Student: The target is a bacterial polymerase beta nucleotidyltransferase domain-containing protein: MNGELKPEYRRRIIEILTANPKVERVVLFGSRARGEARPASDVDLALYGKDLTLADLARFQAELEETDIPQRIDLILADAIDNLSLRNQIETEGIEWFRRRREEAVP

The starting nanobody, numbered sequentially, is: EVQLQASGGGLVQPGGSLRLSCAASGITISAYTMSWYRQAPGKQREVVATITKYGVKMYQDSVEGRFTISRDMAKNTVYLQMNSLKPEDTAVYFCNAFLLGANTENYWGQGTQVTVSS

Predicted complex (target, then binder):
Amino acid sequence: MNGELKPEYRRRIIEILTANPKVERVVLFGSRARGEARPASDVDLALYGKDLTLADLARFQAELEETDIPQRIDLILADAIDNLSLRNQIETEGIEWFRRRREEAVP
Amino acid sequence: EVQLQASGGGLVQPGGSLRLSCAASGITISAYTMSWYRQAPGKQREVVATITKYGVKMYQDSVEGRFTISRDMAKNTVYLQMNSLKPEDTAVYFCNAFLLGANTENYWGQGTQVTVSS
């Protein structure tokens, strides 16, 4: 296998993260987003949501620790990124794993 | 053997400053998510500041603008600069090194007491 993350691991990660309604988007970045990942490569995720806190991140990490997912999983609050190179990497190469949808009211 | 040696706590007046240090051995801090937690008597331990392997710094709302997390790779040491200290910052502060994966690594240092009192 050329470095793709197993679909069941992706689903489990998304389930854990999106159970928190503050999470608006989840974006994969890094080597996996560039198609350059090896099987052991990190899963680098940027989390979007104006109300997300560092405490929320710590809770996600604790929940992910309970899984048997073998890859390293790194979570970053997107609003905290001040490095231009990293922001550009996410904007140009990132793969959106999740975006929360709001239904418009039916007239 | 992994050791995280936290130091720099003390007694200070409100508005004062302290710098906490966390010297790591047995790991290279650049590979880990490094955090400072604190625990006041009768309260749950809470994360205060985190620096990721990418150097992204994240803070609890109550300390943002007053506290700065940083690291010195040559000294394998993480710092917490605490300015404009308030009585509610009084707690035991703990250094944490975390790496989530197949063999999750979660190391804790001994605490260092910070007391903010007039």

Tutor: Every structure here, and every gain, loss or lack of change in binding, is computed rather than measured.

Student: What happens in the first trial, with the binder mutations Thr33 to Val, Met58 to Glu, Phe98 to Asp and Leu99 to Gln?

Tutor: Thr33 grazes target Gln61 and Asp74, while Met58 rests against target Leu54, Leu57, Leu77 and Ala80. Phe98 meets target Gln61, and Leu99 target Arg72. Predicted binding is greatly reduced, with no reliable pose. A charge in Met58's hydrophobic patch may contribute, but the mutations cannot be separated.

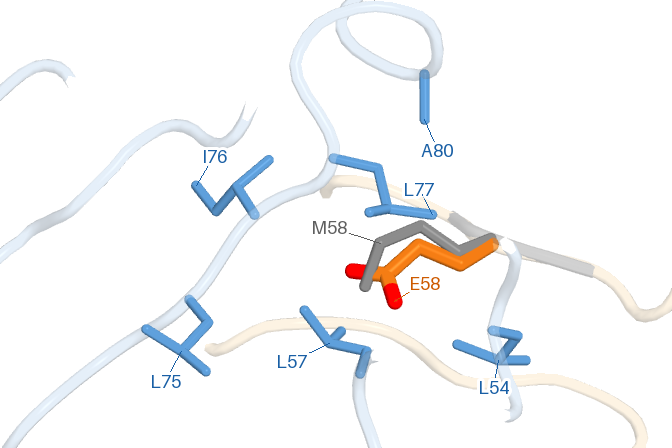
Met58 to Glu, overlaid on the parent's pose, with the old side chain gray, the new orange, and target residues including Leu54, Leu57 and Leu77 blue. Only one of the repeated predictions is pictured each time, with dashes for its possible hydrogen bonds; a bond that most other predictions lack is treated as absent in the text.

Student: What about Met58 to Leu alone, in that same patch?

Tutor: Again predicted binding is greatly reduced, and the pose is uncertain. Leucine is also hydrophobic, so methionine's reach or flexibility probably matters.

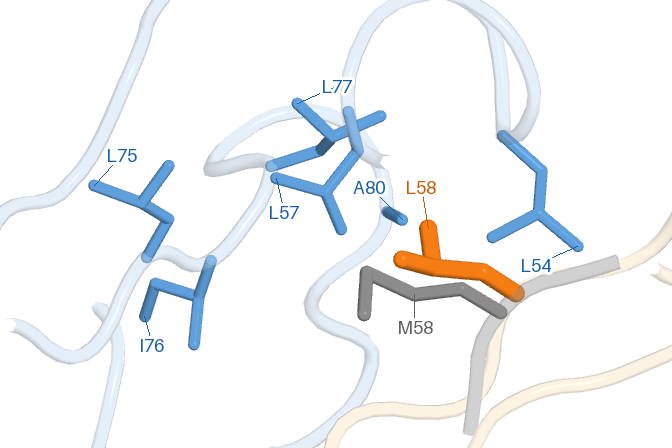
Met58 to Leu beside target Leu54, Leu57, Leu77 and Ala80.

Student: And Ala102 to Gly, in CDR3?

Tutor: Ala102 touches target Pro70, and their backbones share a hydrogen bond. Predicted binding is improved, making this the parent, the design that further mutations build on. Gly102 bonds to the backbones of target Ile69 and Pro70, while binder Gly101 and Asn103 gain backbone hydrogen bonds to target Arg72. Glycine's flexibility may let the loop settle closer.

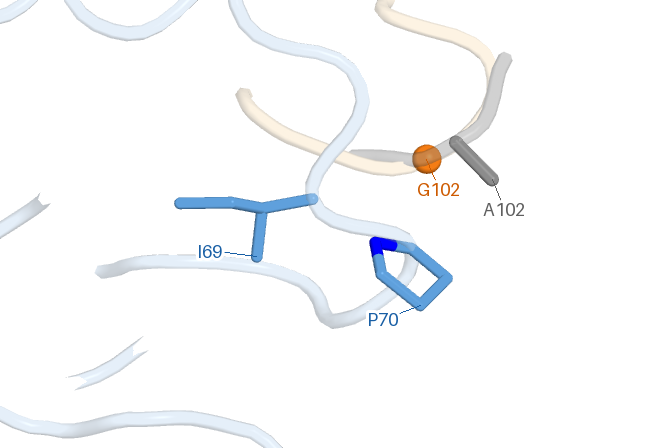
Ala102 to Gly beside target Ile69 and Pro70.

Student: How about Thr52 to Glu, Tyr59 to Phe, Gly102 to Tyr and Glu105 to Asn?

Tutor: Thr52 brushes target Leu75 and Ile76, and Tyr59 target Leu54. Gly102 has those backbone bonds, and Glu105 forms a salt bridge with target Arg72. Predicted binding is reduced. Glu52 lies near the like-charged target Asp74, and the salt bridge and bond to target Ile69 vanish; each could contribute.

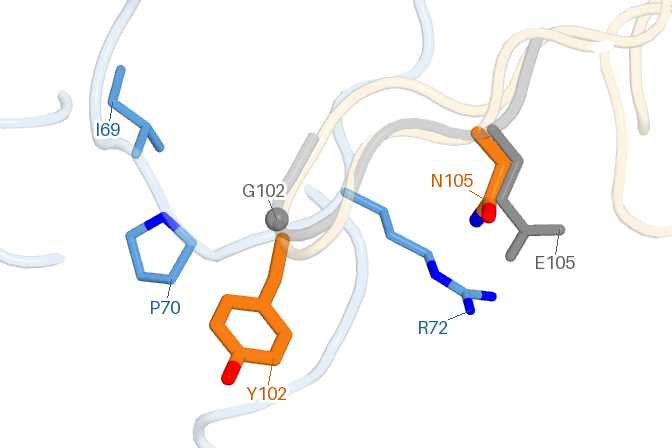
Gly102 to Tyr and Glu105 to Asn near target Ile69, Pro70 and Arg72.

Student: What does Tyr59 to Trp do?

Tutor: Tyr59, in CDR2, only skims target Leu54. The mutation reduces predicted binding. Tryptophan skims the same residue, so the contacts offer no explanation.

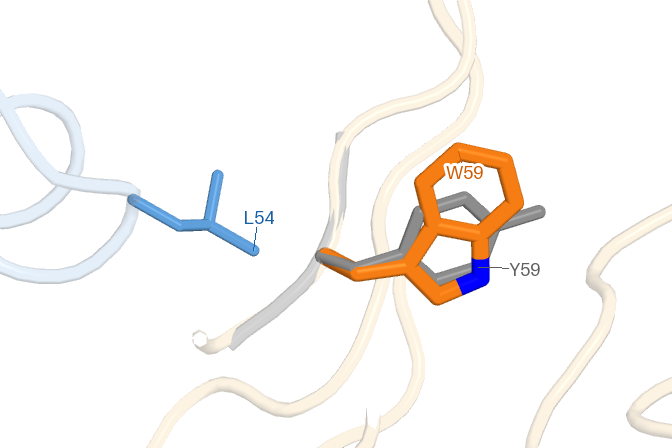
Tyr59 to Trp beside target Leu54.

Student: And Thr52 to Trp, Lys53 to Arg, Gly102 to Trp and Glu105 to Gln?

Tutor: Lys53 forms salt bridges with target Asp42 and Asp74; the others have the contacts already described. Predicted binding is sharply reduced, and no dependable pose emerges. Crowding by the tryptophans or loss of Glu105's charge might be responsible.

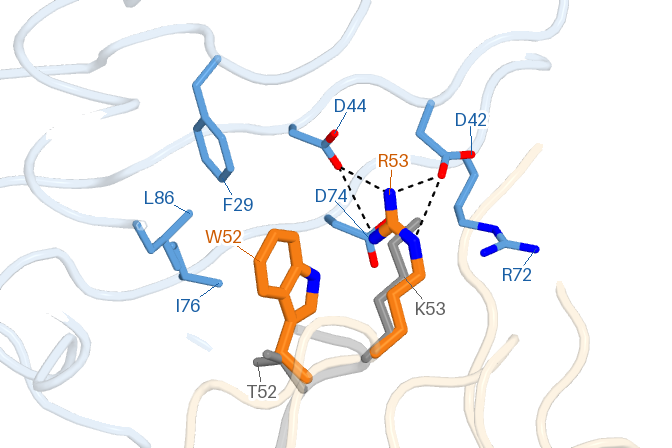
Lys53 to Arg and Thr52 to Trp near target Asp42, Asp74 and Ile76.

Student: What of Tyr54 to Met, Tyr59 to Trp, Gly101 to Leu and Gly102 to Phe?

Tutor: Tyr54 lies against target Phe29, Asp44 and Ile76, hydrogen bonding to the aspartate. Tyr59 is peripheral, and the glycines bond to the target's Ile69 to Arg72 loop. Predicted binding is greatly reduced. Without a trustworthy pose the cause is unclear, though Trp59 is already unfavorable alone.

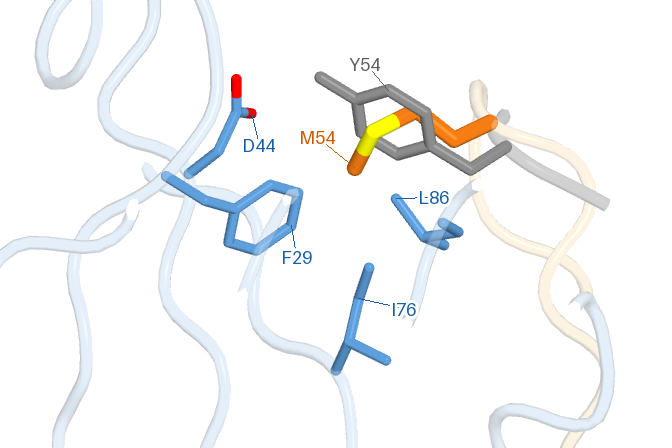
Tyr54 to Met among target Phe29, Asp44, Ile76 and Leu86.

Student: Next, Leu99 to Met, Leu100 to Ser, Gly101 to Ala and Thr104 to Val?

Tutor: Leu100 nestles against target Gln61, Leu64, Glu65 and Ile73, bonding to the last through its backbone. Leu99 and Gly101 engage target Arg72, and Thr104 target Glu65. Predicted binding is reduced. Met99 and Val104 keep their partners, but Ser100 and Ala101 make only glancing contact, and binder Asn103 and Glu105 lose their bonds to target Arg72. Losing Leu100's hydrophobic bulk plausibly contributes.

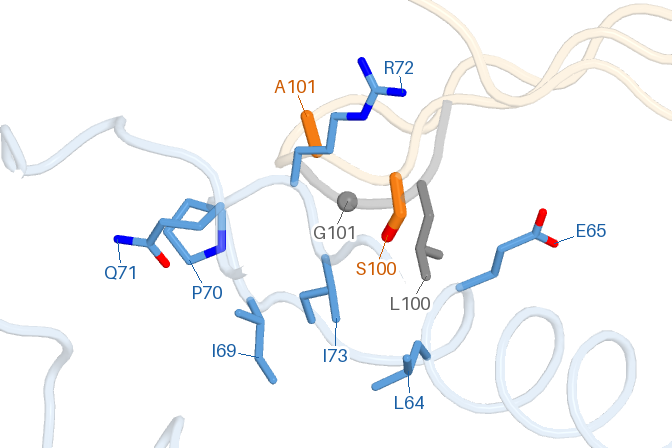
Leu100 to Ser and Gly101 to Ala near target Leu64, Arg72 and Ile73.

Student: And Phe98 to Leu?

Tutor: Phe98, in CDR3, leans on Gln61 in a target helix. Predicted binding is improved, and this becomes the parent. Leucine keeps the same contact, so the reason is not evident; a smaller side chain may fit more easily.

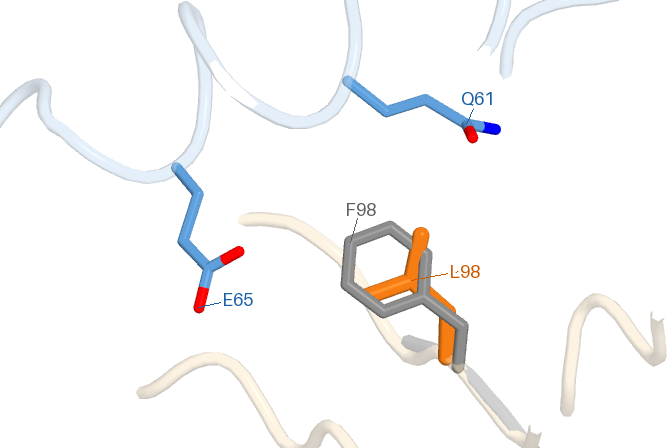
Phe98 to Leu beside target Gln61 and Glu65.

Student: What about Gly102 to Leu?

Tutor: Gly102 bonds to the backbones of target Ile69 and Pro70. With leucine, predicted binding is reduced. It touches the proline but loses both bonds, and its neighbors lose their backbone bonds to target Arg72. As with alanine, a side chain seems to hinder the loop's fit.

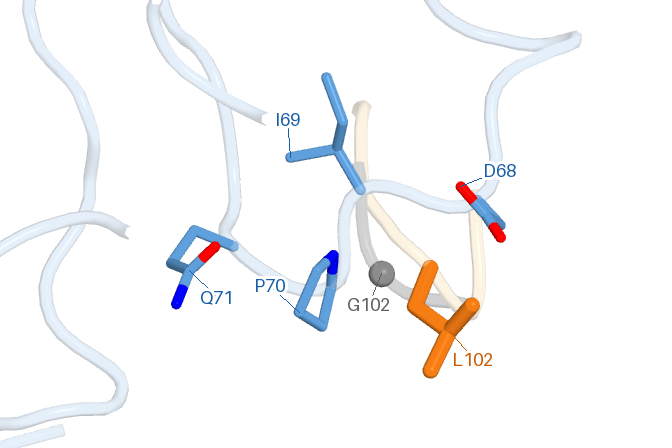
Gly102 to Leu near target Ile69, Pro70 and Gln71.

Student: And Leu100 to Phe?

Tutor: Leu100 sits between the target's Gln61 helix and Ile73 strand. Predicted binding is greatly reduced. Phenylalanine retains most contacts but loses target Glu65, and binder Gly101 and Asn103 lose their bonds to target Arg72. The ring may displace the loop.

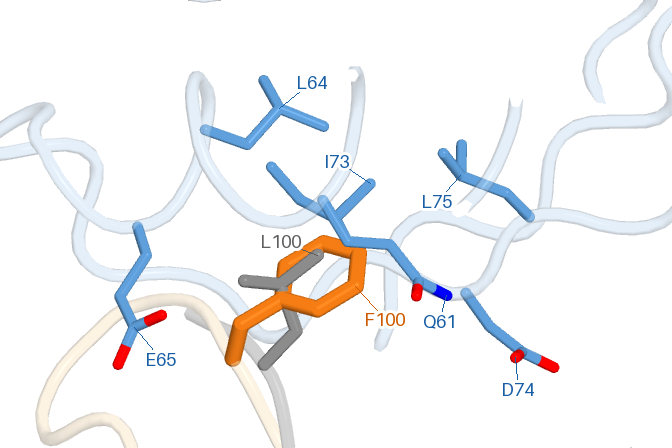
Leu100 to Phe among target Gln61, Leu64, Glu65 and Ile73.

Student: How do Thr28 to Ser, Leu98 to Arg, Gly101 to Ser and Thr104 to Ser fare?

Tutor: Thr28 has no stable contact; the others meet target Gln61, Arg72 and Glu65, respectively. Predicted binding is strongly reduced, even though Arg98 adds a salt bridge to target Glu65. Ser101 touches target Arg72 without the backbone bond, but no single cause is isolated.

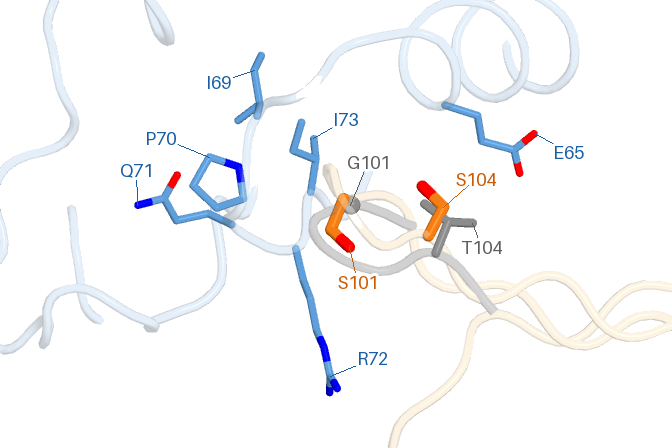
Gly101 to Ser and Thr104 to Ser near target Glu65 and Arg72.

Student: What does Gly101 to Ile do alone?

Tutor: Gly101's backbone bonds to target Arg72. This mutation greatly reduces predicted binding. Isoleucine instead presses against target Gln71 and Arg72. That arginine loses its bonds to binder Asn103 and Glu105, gains one to binder Ala31, and lies near the positive binder Lys53, suggesting an unfavorable rearrangement.

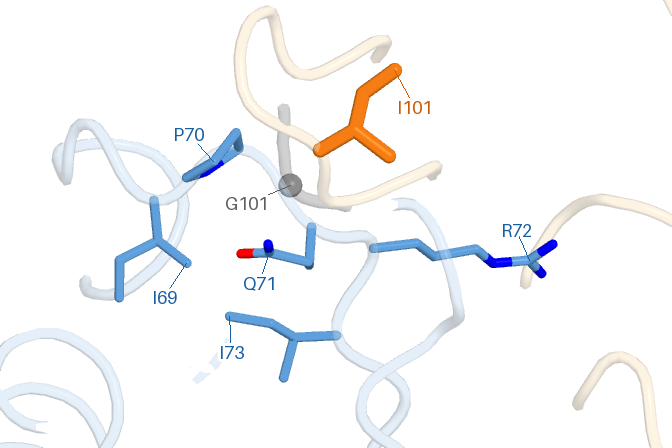
Gly101 to Ile beside target Gln71 and Arg72.

Student: And Tyr54 to Phe, Gly55 to Asn, Asn103 to Asp and Thr104 to Ser?

Tutor: Tyr54 contacts target Phe29, Asp44 and Ile76, while Gly55 has no lasting partner. Asn103 bonds to target Arg72, and Thr104 touches target Glu65. Predicted binding is improved, and all four enter the parent. Phe54 meets target Phe29, Asp44 and Asp74 without tyrosine's hydrogen bond, Asn55 stays free, and Asp103 and Ser104 preserve the earlier contacts. Binder Thr52 settles against target Ile76, and binder Asn106 hydrogen bonds to target Glu65. Asp103's charge may suit target Arg72, but the credit belongs to the group.

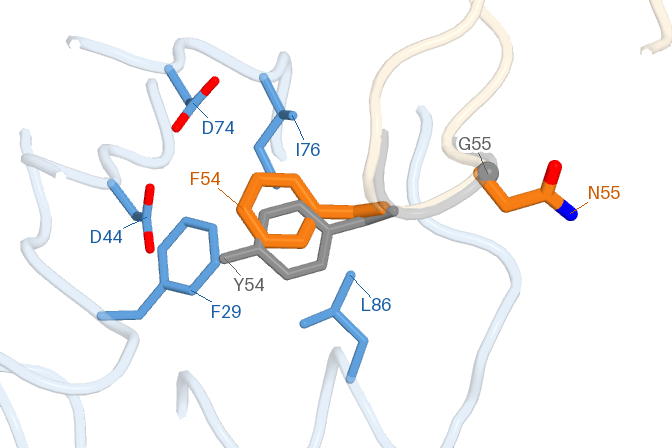
Tyr54 to Phe and Gly55 to Asn near target Phe29, Asp44 and Asp74.

Student: What about Lys53 to His, Phe54 to Ile, Tyr59 to Ile and Gly102 to Tyr?

Tutor: Lys53 pairs with target Asp42 and Asp74, and Phe54 has the contacts just described. Tyr59 grazes target Leu54, and Gly102 bonds to target Ile69. Predicted binding is reduced. His53 trades salt bridges for hydrogen bonds to target Arg72 and Asp74, Ile54 retains only target Phe29, Ile59 stays peripheral, and Tyr102 bonds to target Pro70. Weaker charge pairing and packing are plausible causes.

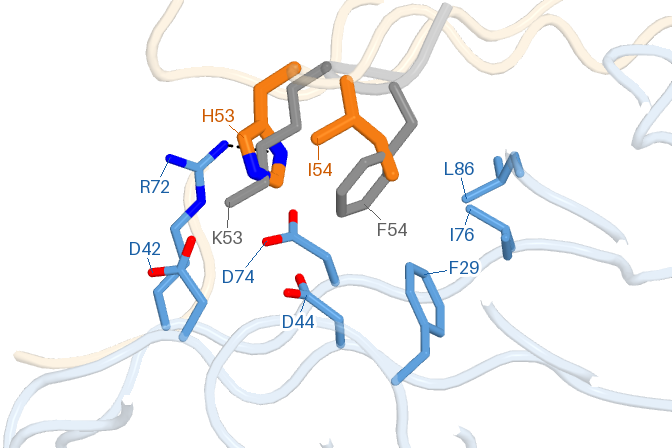
Lys53 to His and Phe54 to Ile near target Phe29, Asp42 and Asp74.

Student: And Gly101 to Arg?

Tutor: In the parent, Gly101 still bonds to target Arg72. Predicted binding is essentially unchanged. Arg101 lies against that residue, which loses its bonds to binder Asp103 and Glu105. Neither size nor those lost bonds alone can therefore explain isoleucine's result; its branching near the backbone may matter.

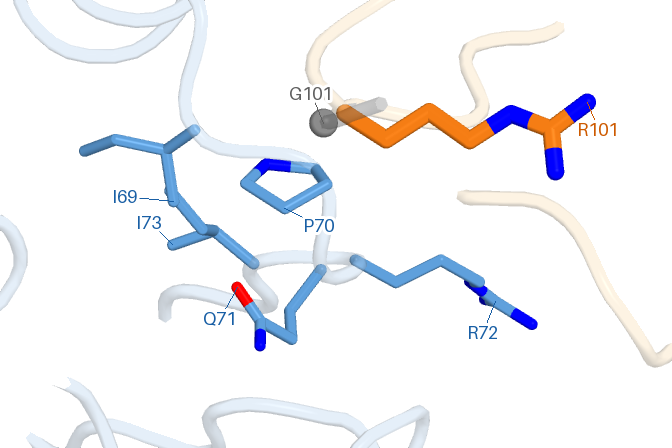
Gly101 to Arg beside target Gln71 and Arg72.

Student: What does Phe54 to Trp do?

Tutor: Phe54 touches target Phe29, Asp44 and Asp74. The mutation leaves predicted binding about unchanged, so the parent stays. Tryptophan exchanges target Asp74 for Leu86, apparently an even trade.

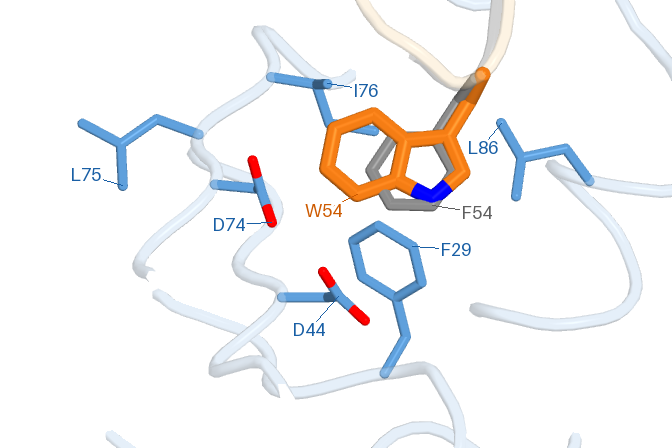
Phe54 to Trp among target Phe29, Asp44, Asp74 and Leu86.

Student: Which design is best overall?

Tutor: The one carrying Phe54, Asn55, Leu98, Gly102, Asp103 and Ser104, with a confidently modelled interface and predicted binding greatly improved over the start: EVQLQASGGGLVQPGGSLRLSCAASGITISAYTMSWYRQAPGKQREVVATITKFNVKMYQDSVEGRFTISRDMAKNTVYLQMNSLKPEDTAVYFCNALLLGGDSENYWGQGTQVTVSS

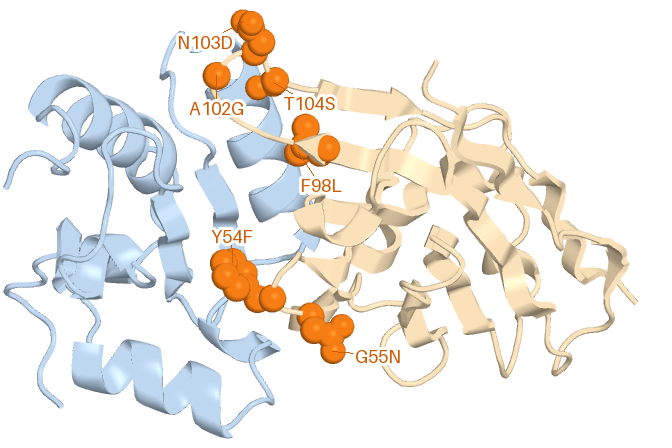
The final complex, with the target pale blue, the binder pale orange and side chains that differ from the start as orange spheres.

Student: So what does this target want from a binder?

Tutor: In CDR2, the predictions favor methionine at 58 against the target's hydrophobic Leu57 and Leu77, and an aromatic ring at 54 beside target Phe29. They also appear to favor positive Lys53 facing target Asp42 and Asp74, though it is never mutated alone.

In CDR3, they favor leucines at 98 and 100 against the target's Gln61 helix, and glycine at 102 for close backbone bonding. Polar residues at 103 to 106 engage target Arg72 and Glu65. The binder residues to avoid, each reducing predicted binding on its own, are Leu58, Trp59, Phe100, Ile101 and Leu102. All are hydrophobic, which suggests that shape matters more here than added greasy surface.